Binder substitutions against a Legionella phage-related protein

The surface covered by the binder is a mixed patch on a phage-related protein from Legionella, whose sequence here may be a single domain of a longer protein. A loop carrying a tryptophan, a proline, an isoleucine and a glycine forms the greasy part. Beside it, neighbouring strands offer a tyrosine and a second tryptophan, and a pair of lysines gives one edge a positive charge. The binder is a minibinder of 65 residues. Nothing here has been tested for binding in a laboratory; the structures and the effects alike are computed.

The target sequence is: MYLRKILTAVFYRKPNGIEPVRAWLKLLSKSDKKIIGEDIREVEYHWPIGMPKVKYLDKKLWEVRSDVTENKTARIFFTTDKNNMILLHGLFKKSRKTPPKDLEIAHERKDNALKSGGG
The starting binder sequence is: DDDDEDMRKFMKLLVLRRYPNITPKELVKKFKEFFGEDSYKKFMKSKGLSSSSSFYKLILKAAKQ

In silico complex, binder last:
Amino acid sequence: MYLRKILTAVFYRKPNGIEPVRAWLKLLSKSDKKIIGEDIREVEYHWPIGMPKVKYLDKKLWEVRSDVTENKTARIFFTTDKNNMILLHGLFKKSRKTPPKDLEIAHERKDNALKSGGG
Amino acid sequence: DDDDEDMRKFMKLLVLRRYPNITPKELVKKFKEFFGEDSYKKFMKSKGLSSSSSFYKLILKAAKQ
């Protein structure tokens, strides 16, 4: 294959060592994990990409969306730093709007990730 | 600001990788699709730009930083 990754997906890691998106993915069915993984890989290889797969939210925050099994939509927030796609927070939502609390979590983790990456 | 630079880099990659023959007016349309009309107005004001041609040139030129 002659395509190269434009971004490399990495998991945000909390100070206590937990990687929230990795832990969240472990709770999912094999089928849902496969679909999400394929969509993340699409972003890695085909960046820059937008709707309907990826949505810019605000202030360096992006969301990748995966239509998984059982009519669920997985939403994974990420930011970019150099060639990294840093996976910050994941959730399932049947509504199209992201809950305010999840946005706060994603922005907090983004700020922490970019501060550490700069240091 | 840093967000403006991230948007610019995104659009430059988009042109180079996906739409090398995109016109200036279409590039403005793409920017608005990705980031919204308000972001476009703010970006243009912050850069002192008023035309799609000047926008296009800025997007493609900014490899210097």

In the starting design, two binder helices do the work. Along helix 1, D3 and D6 face the target's Y56, K59 and K60, while F10, L13 and L14 lie on W47 and P48, and R17 reaches I6 and the backbone of Y45 and W47. From helix 2, F34 covers I49 and G50, and F35 covers Y56 and W62. The starting design is the first incumbent. Each variant is built on the incumbent of the moment and replaces it only if predicted to be better; otherwise its substitutions are dropped.

The first variant combines F10R, F34L and F35Y. In the incumbent, F10 on helix 1 rests on the target's W47, P48 and W62; on helix 2, F34 sits against I49 and G50, and F35 against Y56 and W62. For this variant, we'd expect binding to be weaker than the incumbent's, which stays in place. The model settles on no dependable placement, so there are no new contacts to read. A likely liability is F10R, which puts a positive charge where an aromatic ring met nonpolar target side chains, but the three substitutions are not separated.

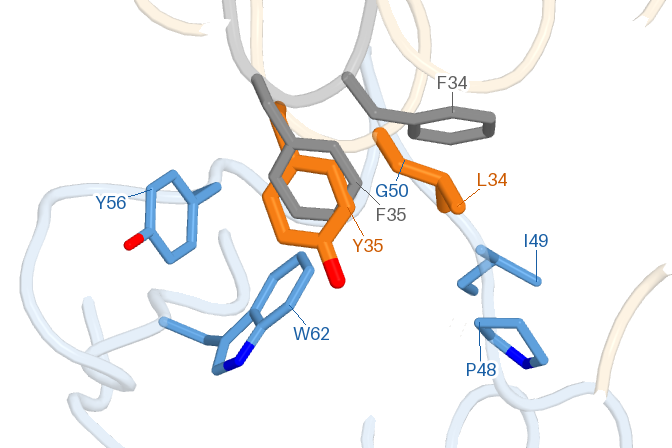
F34L and F35Y near the target's P48, I49, G50, Y56 and W62, with the old binder side chains in gray, the new ones in orange and the target's residues in blue. These views use one predicted model apiece and draw its polar contacts as dashes; a bond that most other predictions lack is treated as absent in the text.

The next variant carries F10L, F34G and F35Y, at the same three positions and so with the same starting contacts: F10 on W47, P48 and W62, F34 on I49 and G50, F35 on Y56 and W62. Once these are made, the binder is predicted to grip the target about as tightly as the incumbent does, and the incumbent is kept. The binder shifts on the surface. L10 keeps W47 and P48 but not W62, G34 makes a hydrogen bond to W62 through its own backbone, and Y35 keeps only W62. D3 gains a salt bridge with K59 and contact with K60. Against that, L13 leaves P48, and R17 loses I6 and the backbone of W47 and comes near the like charge of the target's R4. The gains and losses plausibly offset each other.

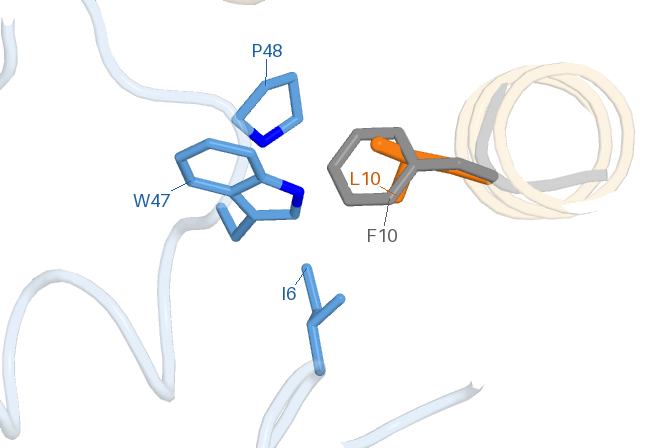
F10L beside the target's I6, W47 and P48, with the old binder laid onto the new pose.

Another variant brings L14F, R17L, R18Y and F34K. On helix 1, L14 lies on the target's P48, R17 touches I6 and hydrogen-bonds to the backbone of Y45 and W47, and R18 only grazes H46 and P48; F34 on helix 2 covers I49 and G50. Entry note: this variant is predicted to bind the target far less tightly than the incumbent, which remains. No reliable pose emerges. One probable cost is F34K, which trades an aromatic ring for a charged chain beside the nonpolar I49, though the other substitutions may matter as much.

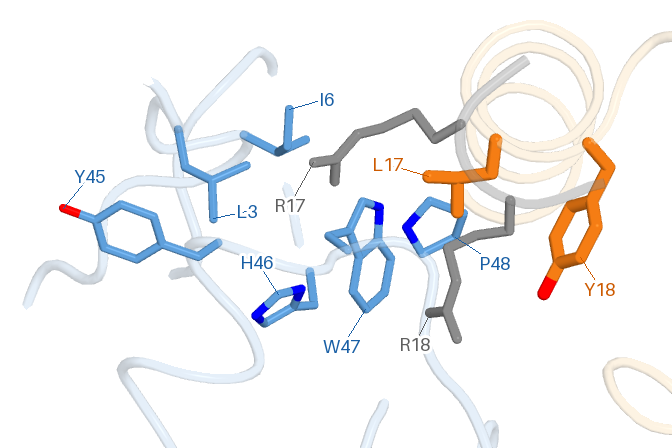
R17L and R18Y around the target's L3, I6, Y45, H46, W47 and P48, with the variant laid onto the earlier design's pose.

The following variant has F10Y, L13Q, L14V and F35L. F10 contacts the target's W47, P48 and W62; L13 and L14, also on helix 1, both contact P48; F35 on helix 2 contacts Y56 and W62. For this variant, we'd expect binding to be much weaker than the incumbent's, and none of the four is carried forward. The modelled placement cannot be trusted, so the fate of each contact is unknown. L13Q may contribute by setting a polar side chain against P48, where leucine was nonpolar.

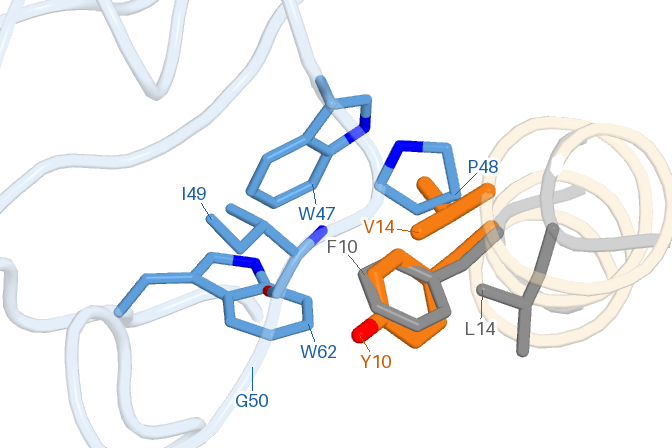
F10Y and L14V near the target's W47, P48, I49, G50 and W62, with the variant laid onto the earlier design's pose.

D3E, F10L, F34Y and F35I come next. At the start of helix 1, D3 hydrogen-bonds to the target's Y56 and lies against K59; farther along, F10 meets W47, P48 and W62. On helix 2, F34 meets I49 and G50, and F35 meets Y56 and W62. With these made, the binder is predicted to grip the target more loosely than the incumbent does, so the incumbent stands. Again the model gives no firm pose. The contacts do not explain the loss: D3E keeps the negative charge, and the other three side chains remain largely nonpolar.

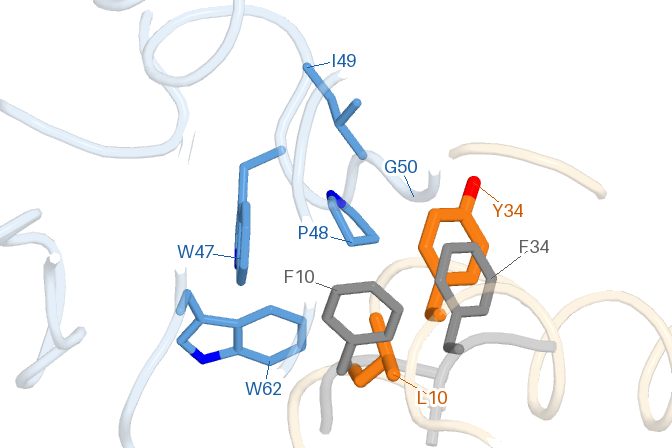
F34Y and F10L near the target's W47, P48, I49, G50 and W62.

The variant after that joins D3S, F10L, R17N and F35P. D3 has its hydrogen bond to the target's Y56 and its contact with K59, F10 touches W47, P48 and W62, R17 touches I6 and bonds to the backbone of Y45 and W47, and F35 on helix 2 touches Y56 and W62. Entry note: the variant is expected to bind the target far less tightly than the incumbent, which is retained. Its pose is left unresolved. R17N probably hurts, since asparagine is shorter and uncharged and may not span the reach of arginine, but nothing isolates it.

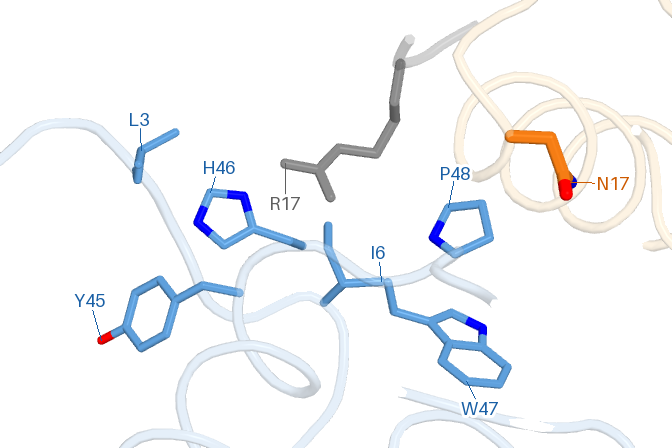
R17N around the target's L3, I6, Y45, H46, W47 and P48, with the variant laid onto the earlier design's pose.

The next set is L13P, R17L and F35Y. L13, in the middle of helix 1, rests on the target's P48; R17, one turn on, contacts I6 and the backbone of Y45 and W47; F35 on helix 2 contacts Y56 and W62. For this variant, we'd expect binding to be far weaker than the incumbent's, and the incumbent is unchanged. No placement is predicted with any certainty. R17L is a plausible contributor, because a leucine side chain cannot form the hydrogen bonds that arginine makes to the target backbone.

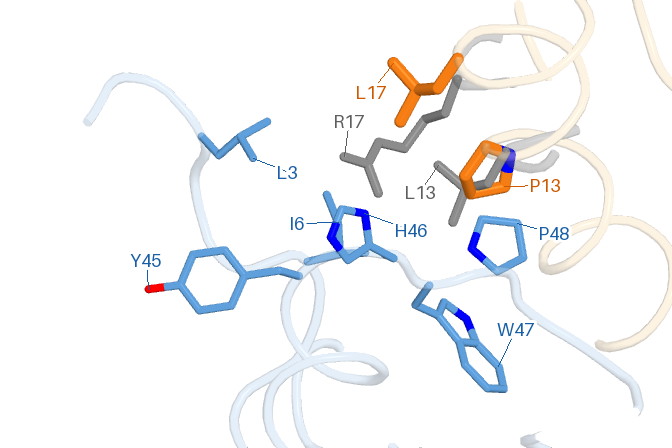
R17L and L13P around the target's L3, I6, Y45, H46, W47 and P48, with the variant laid onto the earlier design's pose.

Four substitutions follow: D3E, F10I, R17Y and F35H. D3 bonds to the target's Y56 and lies by K59; F10 covers W47, P48 and W62; R17 covers I6 and bonds to the backbone of Y45 and W47; F35 on helix 2 covers Y56 and W62. Once these are made, the binder is predicted to hold the target much more loosely than the incumbent does, and all four are dropped. The computed pose is too uncertain to interpret. F10I perhaps costs something by removing an aromatic ring from between two target tryptophans, though three other changes come with it.

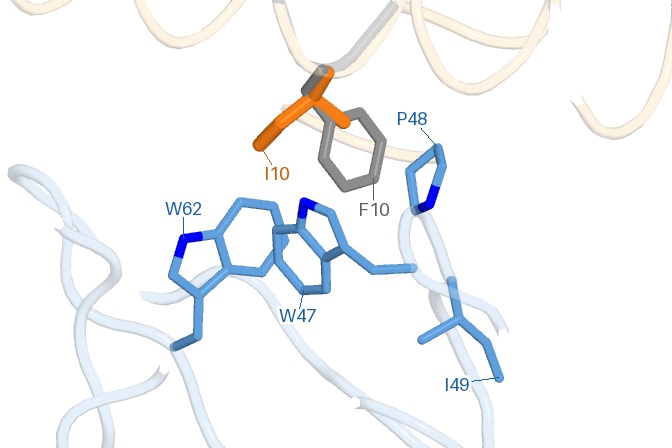
F10I near the target's W47, P48, I49 and W62, with the variant laid onto the earlier design's pose.

A further variant holds F10Y, L13N, L14Y and F35L. F10 lies on the target's W47, P48 and W62, L13 and L14 lie on P48, and F35 on helix 2 lies on Y56 and W62. Entry note: this variant is predicted to bind the target far less tightly than the incumbent, which carries on. The model finds no convincing arrangement. L13N may be part of the reason, as its short polar side chain replaces a nonpolar one at P48.

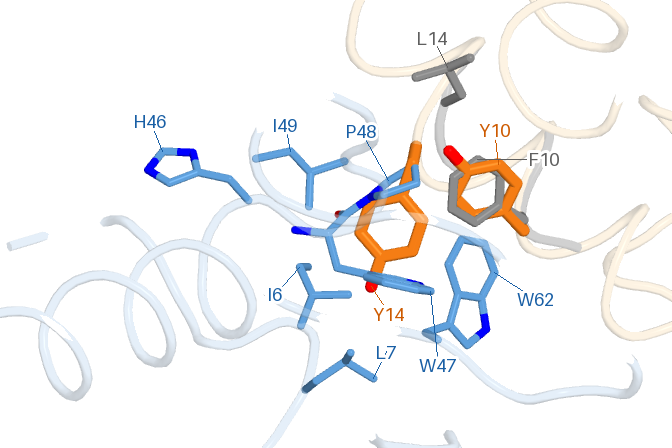
F10Y and L14Y near the target's I6, L7, H46, W47, P48, I49 and W62, with the variant laid onto the earlier design's pose.

The variant with R8M, L13K, K30I and F34W reaches beyond the interface. R8 on helix 1 and K30 on helix 2 have no lasting contact with the target, whereas L13 touches P48 and F34 touches I49 and G50. For this variant, we'd expect binding to be much weaker than the incumbent's, so the incumbent holds. There is no pose clear enough to show new contacts. L13K likely works against the interface by bringing a charge to the nonpolar P48, but the larger ring of F34W could also matter.

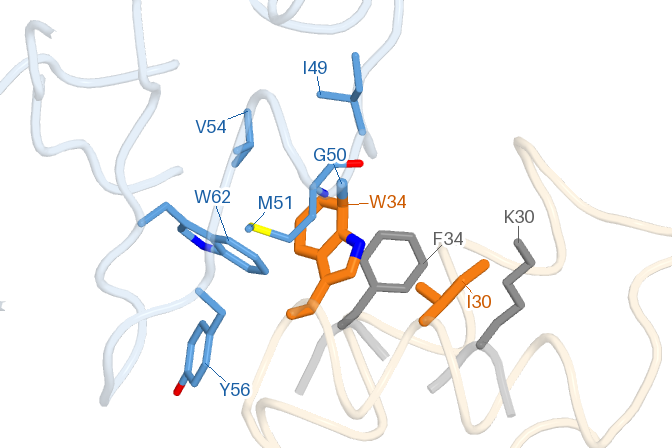
F34W and K30I near the target's I49, G50, M51, V54, Y56 and W62.

The next variant contains D6L, M7E, F10Y and F35L. On helix 1, D6 makes a salt bridge with the target's K60, M7 just brushes Y56, and F10 sits on W47, P48 and W62; on helix 2, F35 sits on Y56 and W62. With these in place, the binder is predicted to grip the target far more loosely than the incumbent does, and the incumbent stays. The new arrangement is not defined. D6L gives up the charge that pairs with K60, which may account for some of the loss.

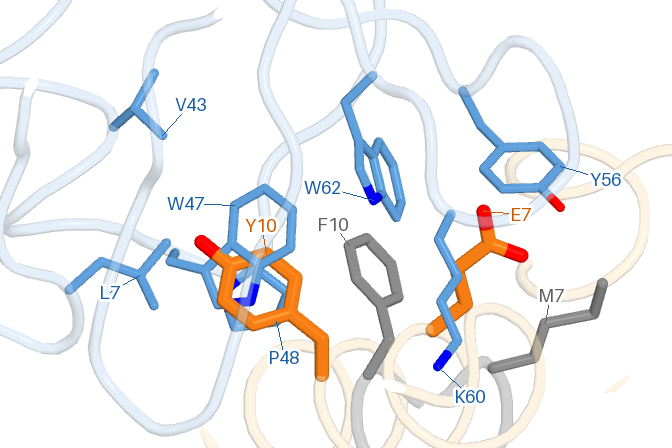
F10Y and M7E near the target's L7, V43, W47, P48, Y56, K60 and W62, with the variant laid onto the earlier design's pose.

D2E, R17E, F34Y and F35H form the following variant. D2, near the start of helix 1, scarcely meets the target's K60; R17 touches I6 and bonds to the backbone of Y45 and W47; on helix 2, F34 touches I49 and G50, and F35 touches Y56 and W62. Entry note: the variant is expected to bind the target far less tightly than the incumbent, and nothing is carried forward. The pose remains doubtful. R17E is a probable burden, since glutamate is shorter than arginine and opposite in charge, and is unlikely to replace its contacts.

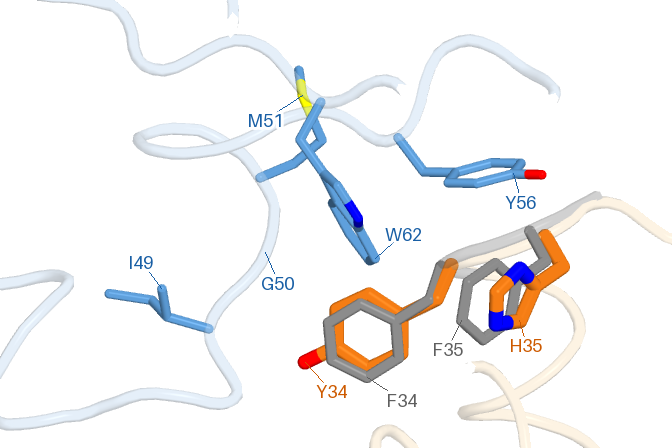
F34Y and F35H near the target's I49, G50, M51, Y56 and W62, with the variant laid onto the earlier design's pose.

The next variant consists of D2E, F10Y and F34Q. D2 scarcely meets the target's K60, F10 rests on W47, P48 and W62, and F34 on helix 2 rests on I49 and G50. For this variant, we'd expect binding to be far stronger than the incumbent's, and it becomes the new incumbent with all three substitutions. E2 now lies on K59 and forms a salt bridge with K60. Y10 keeps all three of the old contacts and adds a hydrogen bond to the backbone of I49. Q34 keeps G50 and bonds to the backbone of M51 and V54. Nearby, D3 gains contact with Y56 and D58, and D6 gains a hydrogen bond to Y56. The likely theme is added polar contact without loss of the aromatic ring at position 10. The credit is shared, because D2E and F10Y each appear in earlier variants that fare badly in other company.

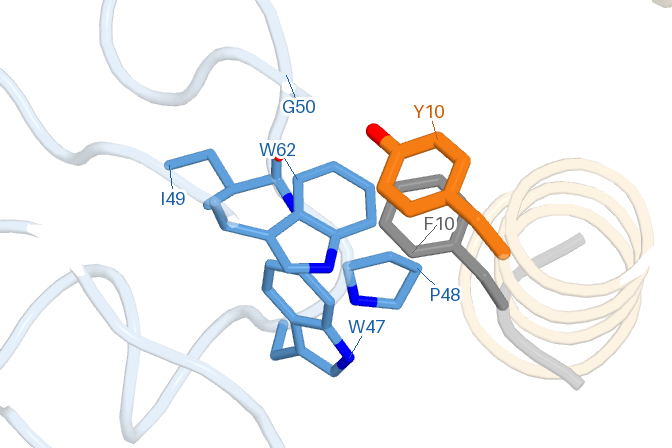
F10Y near the target's W47, P48, I49, G50 and W62.

On this new incumbent, the next variant makes L14H, R17Y and R18M, all on helix 1. L14 lies on the target's P48, R17 on I6, and R18 on P48 while also bonding to the backbone of H46 and P48. Once these are made, the binder is predicted to grip the target far more loosely than the incumbent does, and the incumbent is kept. No trustworthy pose is available. R18M may be costly, because methionine is nonpolar and uncharged and cannot be expected to keep the hydrogen bonds of R18.

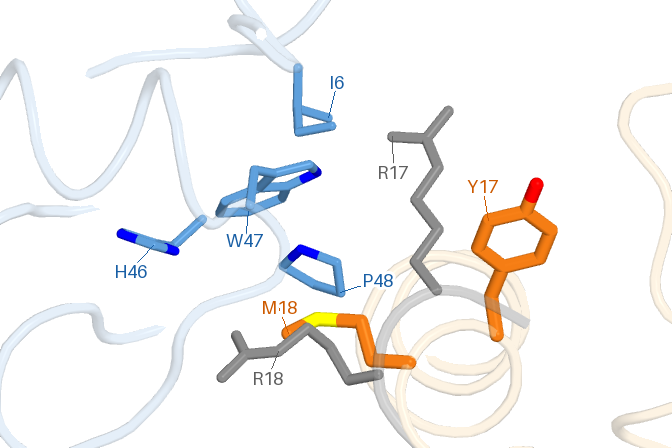
R17Y and R18M near the target's I6, H46, W47 and P48, with the variant laid onto the earlier design's pose.

The variant that follows has D6S, Y10H, L14V and F35M. D6 is busy: it bonds to Y56 and to the backbone of K60 and forms a salt bridge with K60. Y10 covers W47, P48 and W62 and bonds to the backbone of I49, L14 covers P48, and F35 on helix 2 covers Y56 and W62. Entry note: this variant is predicted to bind the target far less tightly than the incumbent, which is retained. How it would sit is unclear. D6S removes the negative charge facing K60, a plausible but unisolated cost.

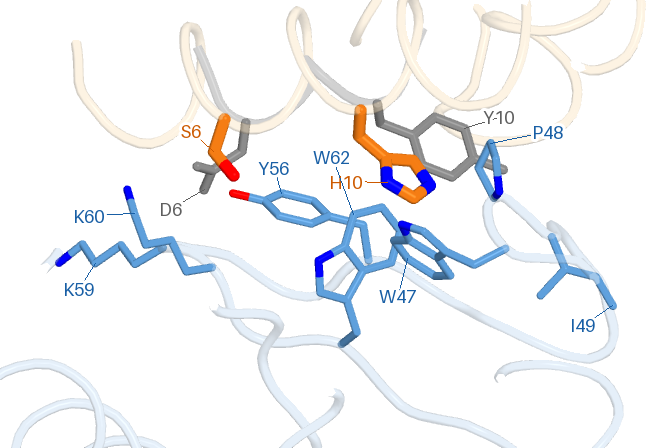
Y10H and D6S near the target's W47, P48, I49, Y56, K59, K60 and W62, with the variant laid onto the earlier design's pose.

Another variant makes E2D, Y10F, L14V and E33F, the first two restoring residues of the starting design. E2 lies on the target's K59 and pairs with K60, Y10 covers W47, P48 and W62 and bonds to the backbone of I49, L14 covers P48, and E33 on helix 2 has only a passing contact with M51. For this variant, we'd expect binding to be much weaker than the incumbent's, so Y10 and E2 remain. The model offers no settled pose. Y10F takes away the hydroxyl group, and with it presumably the hydrogen bond to I49, which may explain part of the drop.

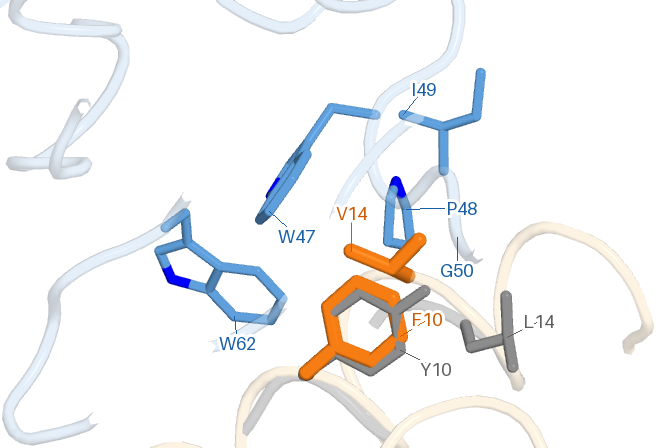
Y10F and L14V near the target's W47, P48, I49, G50 and W62, with the variant laid onto the earlier design's pose.

Then come E2K, L13F and L14T, all on helix 1. E2 lies on the target's K59 and forms a salt bridge with K60, while L13 and L14 lie on P48. With these made, the binder is predicted to hold the target far more loosely than the incumbent does, and the incumbent is unchanged. Its position on the target is not resolved. E2K probably counts against it, since a positive side chain would face two target lysines instead of attracting them.

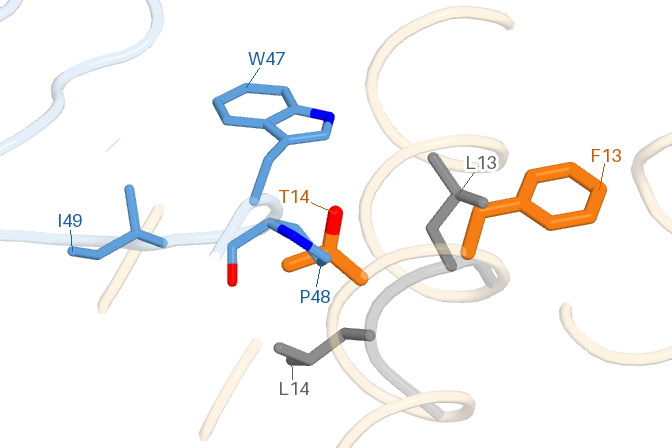
L13F and L14T near the target's W47, P48 and I49, with the variant laid onto the earlier design's pose.

The next variant is E2D, K30I and K57E. E2 has its contact with the target's K59 and its salt bridge with K60; K30 on helix 2 and K57 on helix 4 make no stable contact with the target. Entry note: the variant is expected to bind the target far less tightly than the incumbent, which stays. No pose can be relied on. The contacts do not account for so large a drop: E2D keeps the charge and only shortens the side chain, and the other two positions lie off the interface.

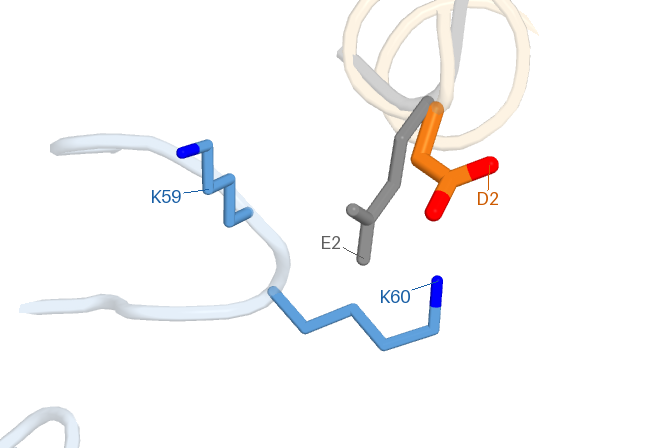
E2D near the target's K59 and K60, with the variant laid onto the earlier design's pose.

The variant after it has D6V, R18K, S46A and S54E. D6 bonds to the target's Y56 and the backbone of K60 and forms a salt bridge with K60; R18 lies on P48 and bonds to the backbone of H46 and P48. S46 on helix 3 and S54 on helix 4 have no steady contact. For this variant, we'd expect binding to be stronger than the incumbent's, and all four substitutions are carried forward. V6 lies on Y56, K60 and W62, K18 keeps both backbone hydrogen bonds, and A46 and E54 still do not touch the target. E2 loses its salt bridge with K60. Nonpolar contact between V6 and W62 may repay the lost polar contacts, but the four are not tested apart.

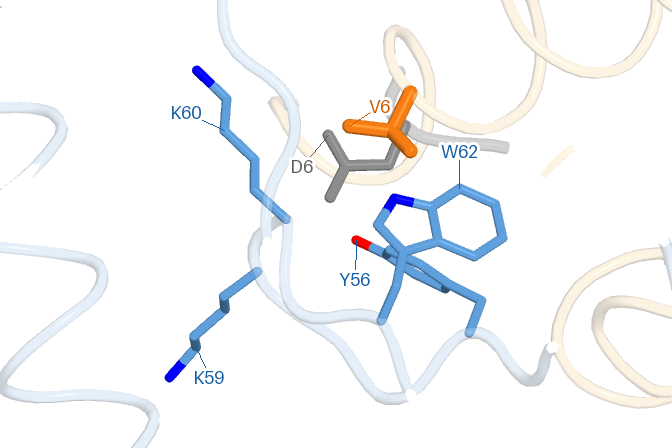
D6V near the target's Y56, K59, K60 and W62.

This last variant is the best design overall, and by prediction it is far stronger than the starting binder. It differs from the start by D2E, D6V, F10Y, R18K, F34Q, S46A and S54E.

The final binder sequence is: DEDDEVMRKYMKLLVLRKYPNITPKELVKKFKEQFGEDSYKKFMKAKGLSSSSEFYKLILKAAKQ

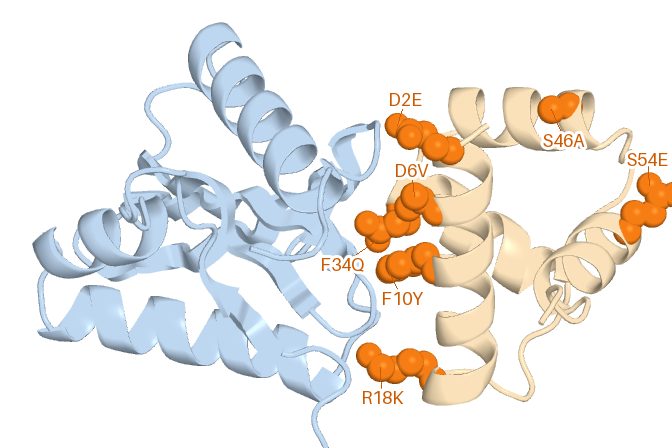
The whole final complex, with the target in pale blue, the binder in pale orange and the side chains that differ from the start as orange spheres.

What this target wants from a binder, as far as the predictions go, is a nonpolar helix face with well-placed polar groups around it. At the center, position 10 favors tyrosine, whose ring lies on W47, P48, I49 and W62 while its side chain bonds to the backbone of I49. Leucine there gives one near-tie, and tyrosine itself fares badly in all three variants that also carry F35L. Positions 13 and 14 favor leucine against P48: every variant that replaces either one is predicted to be worse, whether with a polar, charged, smaller or aromatic residue, though always alongside other changes. Position 35 favors phenylalanine on Y56 and W62; tyrosine is the only replacement found in a variant that holds level.

Around that core, position 34 favors glutamine, which reaches the backbone of M51 and V54. Glycine appears in the near-tie, while the variants with leucine, lysine, tyrosine or tryptophan are weaker. Position 17 favors arginine, touching I6 and the backbone of W47, and no variant without it keeps pace. Position 18 favors a long, positive side chain, lysine or arginine, to bond to the backbone of H46 and P48.

Near the two target lysines, the predictions favor glutamate at position 2 and aspartate at position 3, and a positive charge at position 2 looks unwise. That does not make every nearby position acidic, since the best design has valine at position 6; leucine and serine there appear only in weaker variants. Because substitutions nearly always come in groups, these are preferences rather than proofs, and harmless-looking changes away from the interface still deserve caution.